A tyrosine stands on a helix of a thioesterase from a Moraxellaceae bacterium, next to a loop bearing an isoleucine and an aspartate. This surface is the target of an 86-residue helical minibinder. All structures and binding outcomes here are computed predictions, and none comes from an experiment.

The target sequence is MKHKAHILRDEGSRFSRHLGIRYVSVDNGECVAEIDMADYLQNVVGGFHGGAAFALVDCAMGAAIYSLLQIDELAATLEAKTNYIRPVREGLIRCTAKVIHRGRRTAVLDAEVVAGGKLVAKASGTFAIWKNESTV

The starting binder is SPAVTRAEKKEIEAELREVFVRVAYGPNPEAGVQAGVELAKRAYRRVGDNEANLRYYEFLTKNFRLKLRRHYPEEDVSEWMAQIEQ

Backbone model:
């Protein structure tokens, strides 16, 4: 007889958790997500890596749209653009994402990244929405 | 049992969305799974001998499982769904 210790593994679909992203609130087409600056998030000059900022933005926007989806709907990023405004070297980094418009097959989202009370990045994106089942 | 009404479907789907958000994005996914188990128990009692109700709840369960698979590996989702379904 065997005791089984189920440990959640860092694999694939849990990218945000692996990076250290925390979801502060997810409700009604809005998401606040946070990450603490850390050594593994640095770019070559010691600032918050642009790829990590993009990941924070994309994850927050995804959570925001998922809070509005019907039971049989899925969503994925079609495009997103992030404008990087200020570097961050330490402290708490916060992203706020909002669904701006939800159509039948697409949604438009905005996001802002703030650290130390200053705007760090501004983003927008489009997500595809589809039904989980094929037609037949 | 009578067929699930449109109003009942809206309530069930809103509750299930909240469960999904707790599992996918909440700090304690296991608490979200337990909320799903309790919802499923209530749903099973509501089904009774009505085949249309059963098909509706199977549709919900199937789509909930597939949505979770976007966030967690198959092994974890299978274990959680086993708890929810029985």
């Amino acid at each position: 007889m065997k005791h089984k210790a189920h440990i959640l593994r860092d694999e694939g679909s849990r990218f945000s958790r692996h990076l250290g992203i925390r979801y502060v609130s997810v409700d009604n087409g809005e998401c606040v997500a946070e990450i603490d600056m850390a050594d593994y998030l640095q770019n070559v000059v010691g600032g918050f890596h642009g790829g990590a900022a993009f990941a924070l933005v994309d994850c927050a926007m995804g959570a925001a749209i998922y809070s509005l989806l019907q039971i049989d709907e899925l969503a994925a990023t079609l495009e997103a653009k992030t404008n990087y405004i200020r570097p961050v070297r330490e402290g708490l980094i916060r992203c706020t994402a909002k669904v701006i418009h939800r159509g039948r097959r697409t949604a438009v989202l905005d996001a802002e990244v703030v650290a130390g009370g200053k705007l760090v990045a501004k983003a927008s994106g489009t997500f595809a929405i589809w039904k989980n089942e094929s037609t037949v | 049992s009578p067929a699930v009404t449109r109003a009942e479907k809206k309530e069930i789907e809103a509750e299930l969305r909240e469960v999904f958000v707790r599992v996918a994005y909440g700090p304690n996914p296991e608490a979200g799974v337990q909320a799903g188990v309790e919802l499923a128990k209530r749903a099973y009692r509501r089904v009774g001998d009505n085949e249309a109700n059963l098909r509706y709840y199977e549709f919900l369960t199937k789509n909930f499982r597939l949505k979770l698979r976007r966030h967690y590996p198959e092994e974890d989702v299978s274990e959680w769904m086993a708890q929810i379904e029985q």

The binder's first helix lays F20 and Y25 against that tyrosine, the target's Y66. Its third helix brings F59, N63 and K67 to the target loop around I71 and D72. Each step changes one binder residue and is compared with the running best, initially the starting design.

With Y25I, predicted association with the target is strongly disfavored relative to the running best. The tyrosine packs against the target's Y23, V26, A63 and Y66, whereas isoleucine reaches only the first two. The pose shifts, and the binder's F20 and K67 also leave Y66. A short, branched side chain apparently cannot span this patch as a ring does.

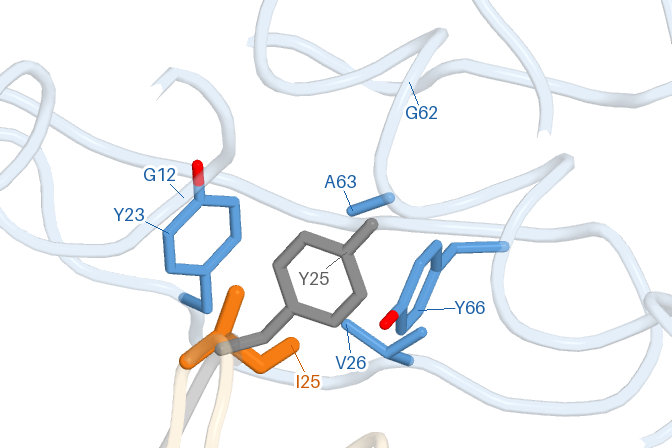
Y25I near the target's Y23, V26, A63 and Y66, with the old side chain gray, the new one orange and target residues blue. Each close-up shows one of several predicted models, with close polar atoms joined by dashes; a bond that most other predictions lack is treated as absent in the text.

Checked in silico, Y25E looks like a severe downgrade. No reliable pose emerges, so there are no new contacts to read. The likely difficulty is that a carboxylate replaces a ring in largely nonpolar surroundings, with little to repay the loss of its water.

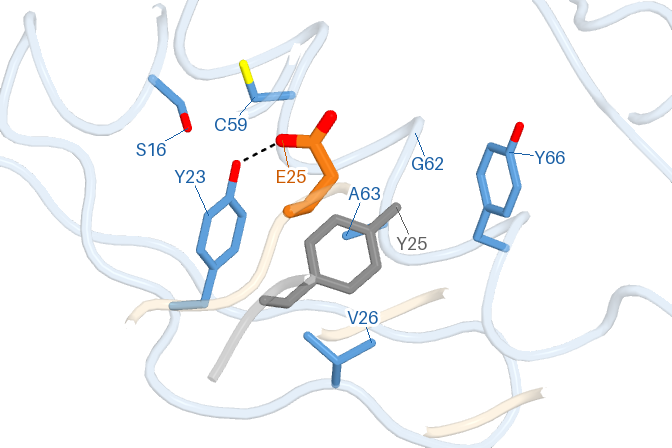
Y25E with the target's Y23, V26, A63 and Y66.

For F20E, the predicted outcome is a loss of affinity. Glutamate still lies against the target's Y66, while the binder's K67 loses its packing on target L74. Keeping a neighbor need not preserve an interaction: a charged chain probably makes a poorer partner for the tyrosine than a phenyl ring.

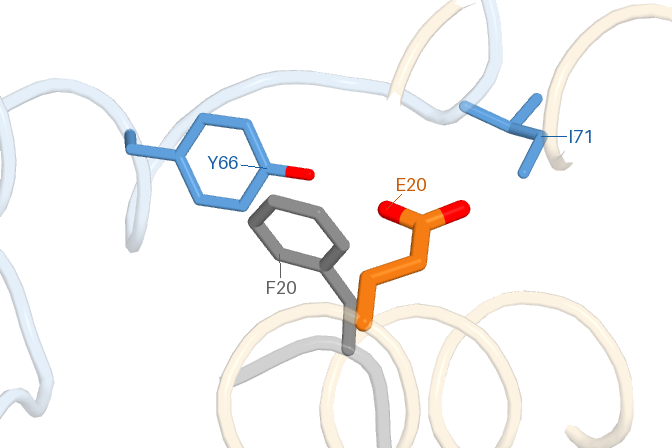
F20E beside the target's Y66 and I71.

Introducing H71Y is expected to lower binding. The histidine packs on the target's Y66 and hydrogen-bonds through its backbone to S13; tyrosine merely grazes G12 and S13. The binder's K67 and R70 lose packing too, suggesting that the larger ring seats poorly at this end of the third helix.

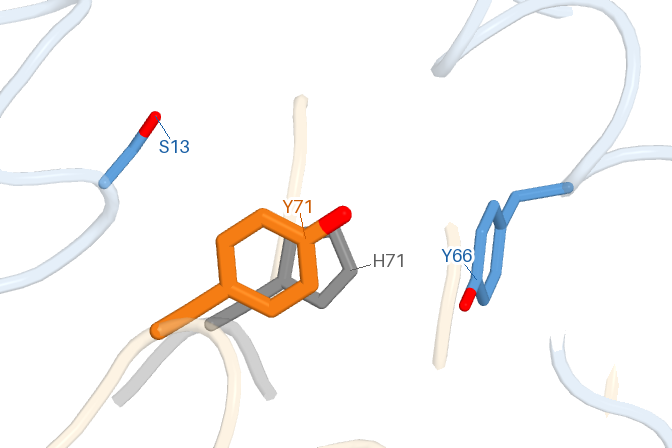
H71Y with the target's S13 and Y66.

The modelled effect of L66P on binding is detrimental. Proline retains the leucine's contact with target N132, but further along the helix the binder's H71 loses its hold on target S13 and Y66. Proline lacks the amide hydrogen that a helix needs, so backbone distortion is a plausible cause.

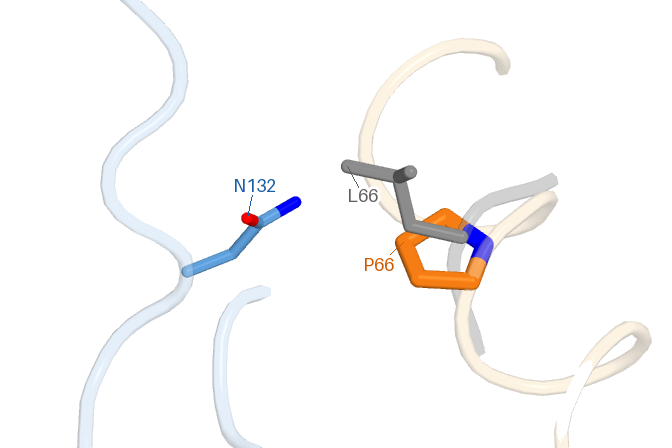
L66P next to the target's N132.

For the binder carrying F59Y, predicted association is favored over the running best. The ring still packs on the target's I71 and D72, and the new side chain also hydrogen-bonds to D72. A hydroxyl suits this boundary between a hydrocarbon and a carboxylate, which probably explains the gain. Elsewhere, the binder's K67 gains a bond to the target's I71 backbone, and its H71 loses the bond to S13. F59Y is carried forward.

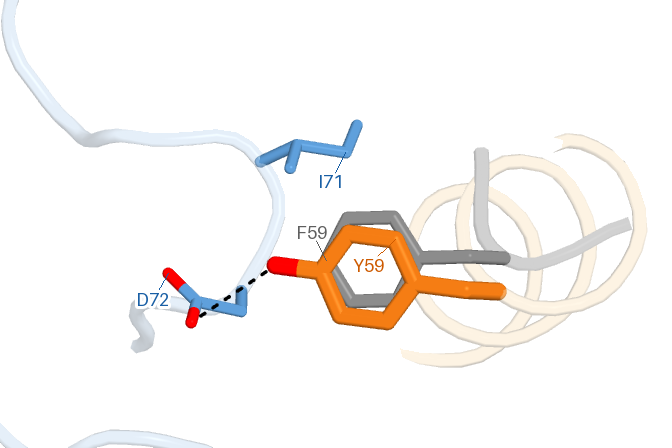
F59Y against the target's I71 and D72.

In silico, M81V looks like a major downgrade. Neither residue in this fourth-helix position touches the target consistently, yet the binder's K67 loses its bond to the target's I71 backbone and its R70 leaves target W130. The effect seems indirect, perhaps because valine, shorter and less suited to helices, supports the fold poorly.

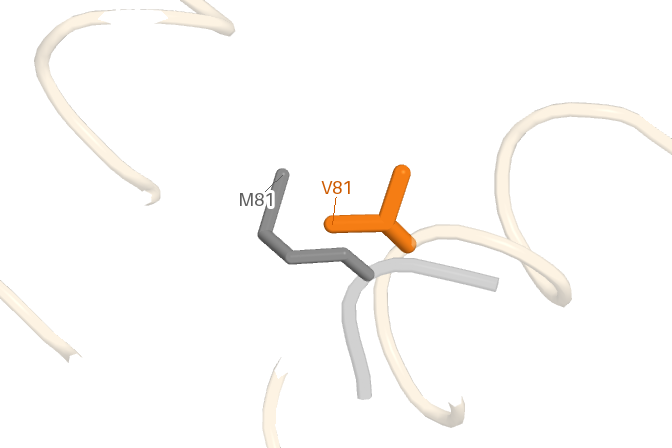
M81V, with no target residue near enough to draw.

The prediction for W80Y is essentially no change in affinity. Tyrosine packs on the target's I7 and L8, where tryptophan has no lasting contact. The added packing brings no evident benefit, and the binder keeps W80.

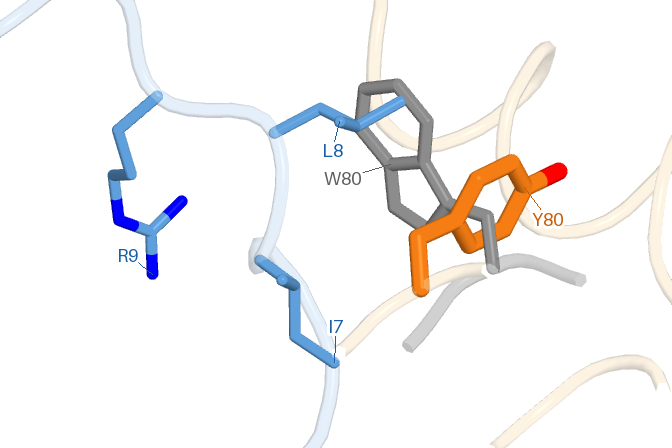
W80Y near the target's I7, L8 and R9.

Introducing F20R is predicted to lower binding sharply. Arginine packs on the target's Y66 and L69 and hydrogen-bonds to the backbone of Y66, L69 and Q70. However, the pose shifts, and the binder's L60 and K67 both lose their packing on target I71. The new polar bonds apparently cannot compensate for burying a charge and disturbing the neighboring fit.

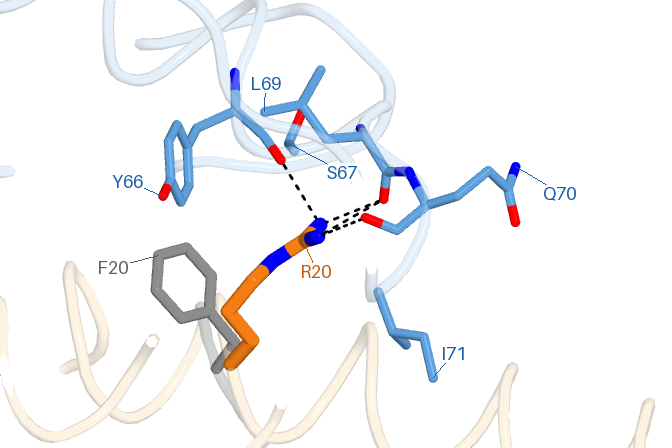
F20R among the target's Y66, L69, Q70 and I71.

The computed effect of Y59K on binding is unfavorable. Lysine gives up the tyrosine's packing on target I71 and D72, along with the hydrogen bond, and only brushes S134, T135 and V136. Although its charge could complement D72, no salt bridge forms. The ring's shape seems more useful here than an opposite charge on a flexible chain.

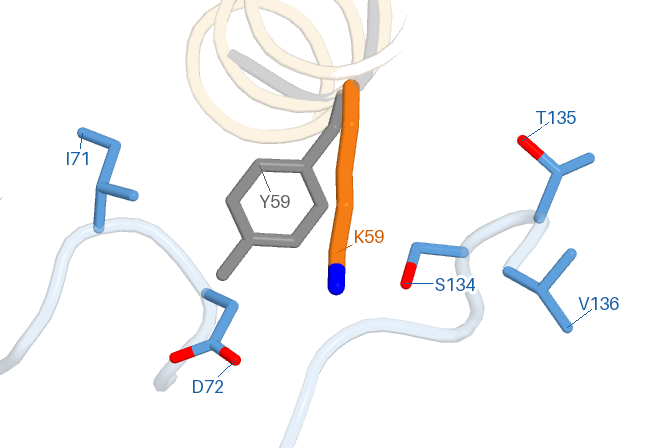
Y59K with the target's I71, D72, S134, T135 and V136.

With F20Y, modelled association is disfavored relative to the running best. The ring stays on the target's Y66, but its hydroxyl finds no hydrogen-bond partner on the target. The binder's H71 loses packing on Y66, and its R70 trades packing on target L74 and W130 for a bond to the A75 backbone. All three replacements at position 20 add polarity and fare worse, suggesting a need for a nonpolar side chain.

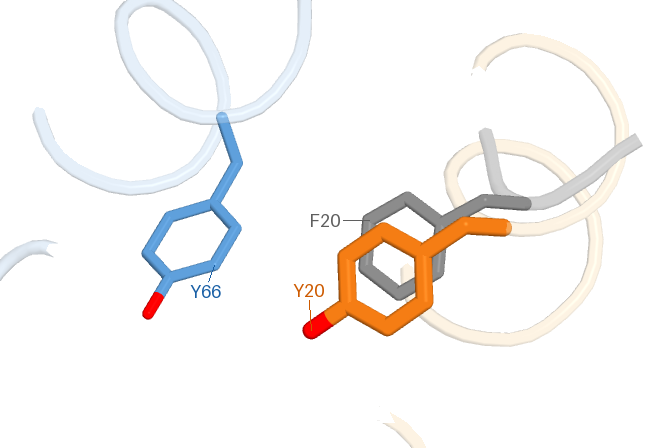
F20Y beside the target's Y66.

Checked computationally, E79D looks like a wash. The glutamate pairs with target K4 in the starting model, but it has no persistent contact in the running best, and neither does aspartate. Shortening this acid has little to disturb, and E79 stays.

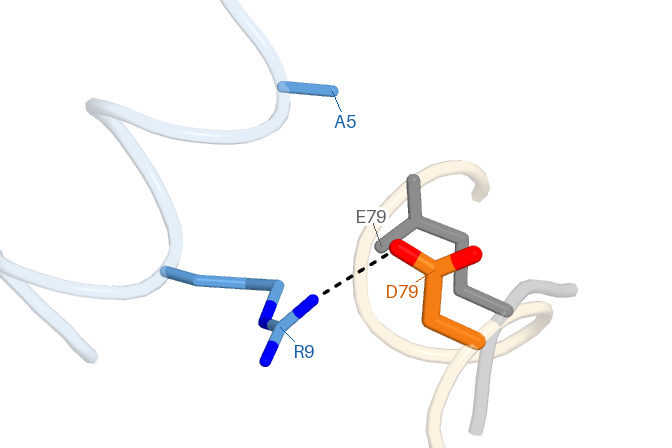
E79D near the target's A5 and R9.

For A40L, the predicted outcome is a gain of affinity. Position 40 lies in the second helix and makes no steady target contact with either side chain. The pose nevertheless shifts: the binder's F20 gains packing on target I71, and its R17 exchanges a bond to the target's L69 backbone for bonding and packing with Q70. The binder's L60 leaves I71, and its K67 loses a bond to the Q70 backbone. Leucine may fill space between the binder's helices and adjust their presentation, though the contacts do not establish this. A40L joins F59Y in the running best.

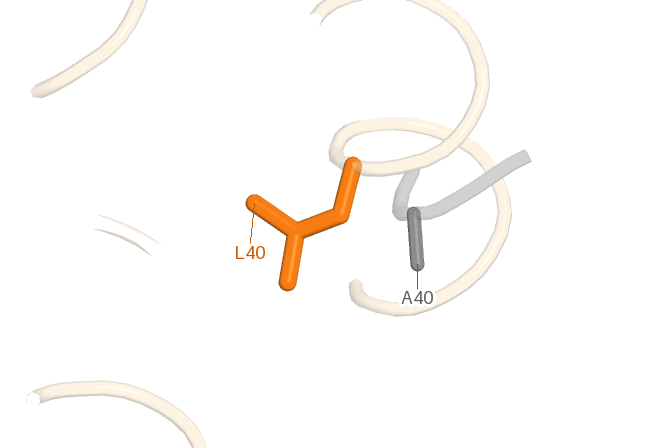
A40L, with no target residue close enough to show.

Introducing L66V is expected to leave binding intact. Valine packs on target N132 as leucine does, and the binder's Y72 picks up target L8. Tolerance of a smaller side chain supports the inference that proline's problem lies in the backbone. L66 is retained.

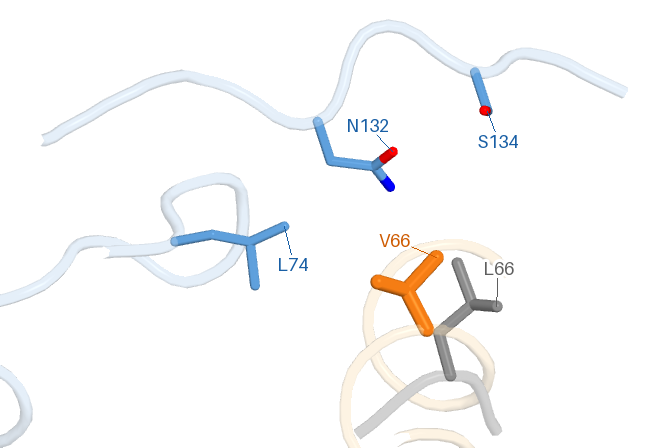
L66V with the target's L74, N132 and S134.

The predicted effect of R70K on binding is neutral. Both residues pack on the target's L74, presumably through the hydrocarbon stretch they share. The guanidinium group appears dispensable, but the change is not adopted.

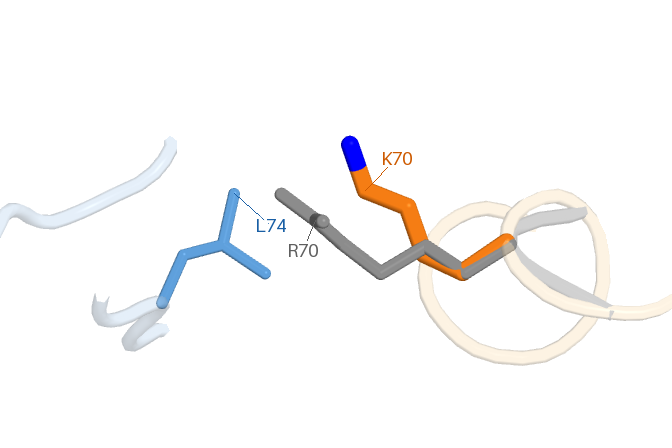
R70K beside the target's L74, with the old binder superimposed on the new pose.

For the binder carrying Y25F, computed association is on par with the running best. Phenylalanine keeps the packing on target Y23, V26, A63 and Y66, although the binder's R70 slips off L74. Set beside isoleucine and glutamate, this points to the aromatic ring as the useful feature, with the hydroxyl optional. Y25 remains.

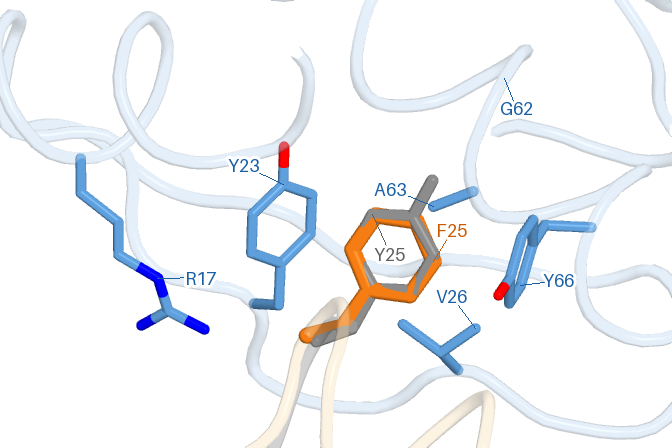
Y25F against the target's Y23, V26, A63 and Y66.

In silico, H71R looks like an even trade. By now the histidine only skims the target's D10 and S13. In a shifted pose, arginine forms a salt bridge with D10 and bonds to its backbone, but also approaches the target's positively charged R17. Attraction and repulsion may cancel, and H71 is kept.

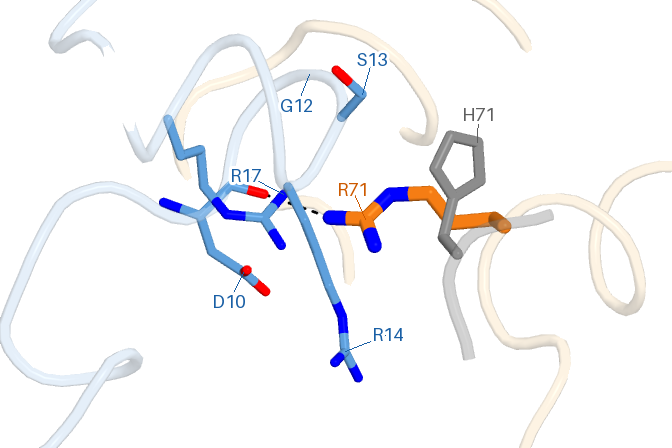
H71R among the target's D10, S13, R14 and R17.

The prediction for R69F is no appreciable change in affinity. The pose moves, but neither side chain engages the target steadily from this third-helix position. The ring apparently finds no surface to use, so R69 stays.

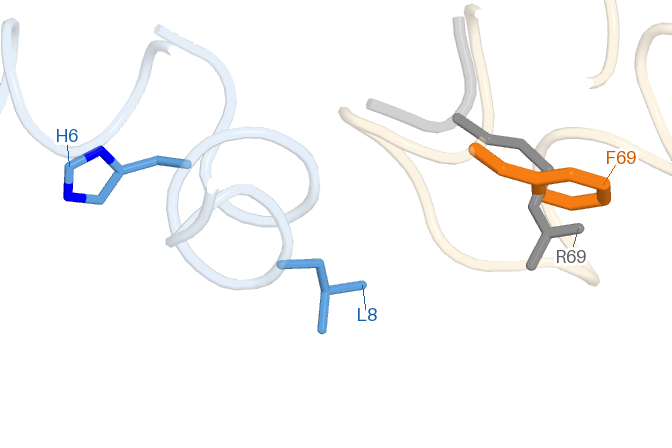
R69F near the target's H6 and L8.

Introducing R55L is predicted to leave binding about where it is. Both residues, early in the third helix, lack a stable target contact. The pose shifts and the binder's Y72 meets target L8, again without evident benefit, and the change is set aside.

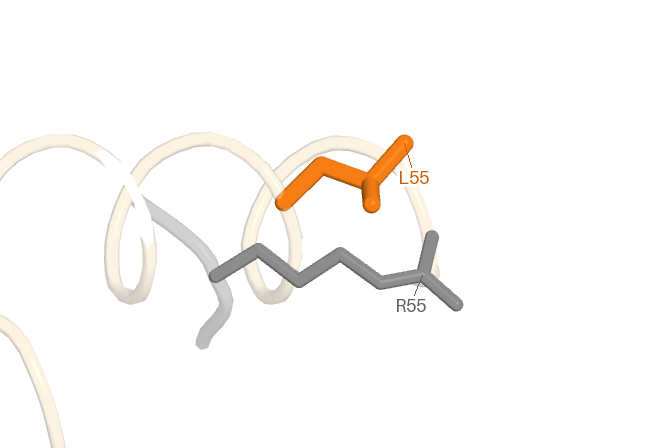
R55L, with no target residue within drawing range.

The best design overall carries A40L/F59Y. Its predicted binding is far better than that of the starting design, and its interface is modelled with confidence.

Its sequence is SPAVTRAEKKEIEAELREVFVRVAYGPNPEAGVQAGVELLKRAYRRVGDNEANLRYYEYLTKNFRLKLRRHYPEEDVSEWMAQIEQ

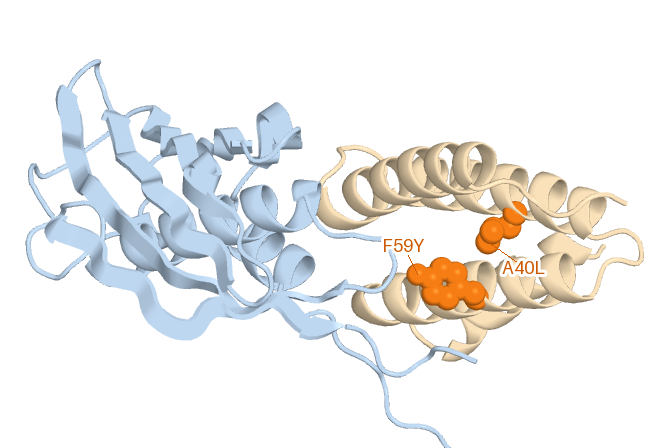
The final complex, with the target pale blue, the binder pale orange and the changed side chains, L40 and Y59, as orange spheres.

The predictions favor a binder that presents three aromatic rings. Position 25 takes tyrosine or phenylalanine to span the target's Y23, V26, A63 and Y66. Position 20 does best with phenylalanine against the target's Y66 and I71, and position 59 with tyrosine, which covers I71 while bonding to D72. Around these rings, the binder's R17 bonds to target Q70 and its K67 to the backbone of I71 and E73. Behind the interface, leucine is favored over alanine at position 40, and methionine over valine at 81.

The models disfavor polar or charged replacements at binder position 20, isoleucine or glutamate at 25, lysine at 59, proline at 66 and tyrosine at 71. They tolerate the conservative changes tried at 66, 70, 79 and 80, and extra contacts at the margins bring no predicted gain. What they favor most is keeping the rings seated on the target's Y66, I71 and their neighbors, with a polar group added where a partner is already within reach.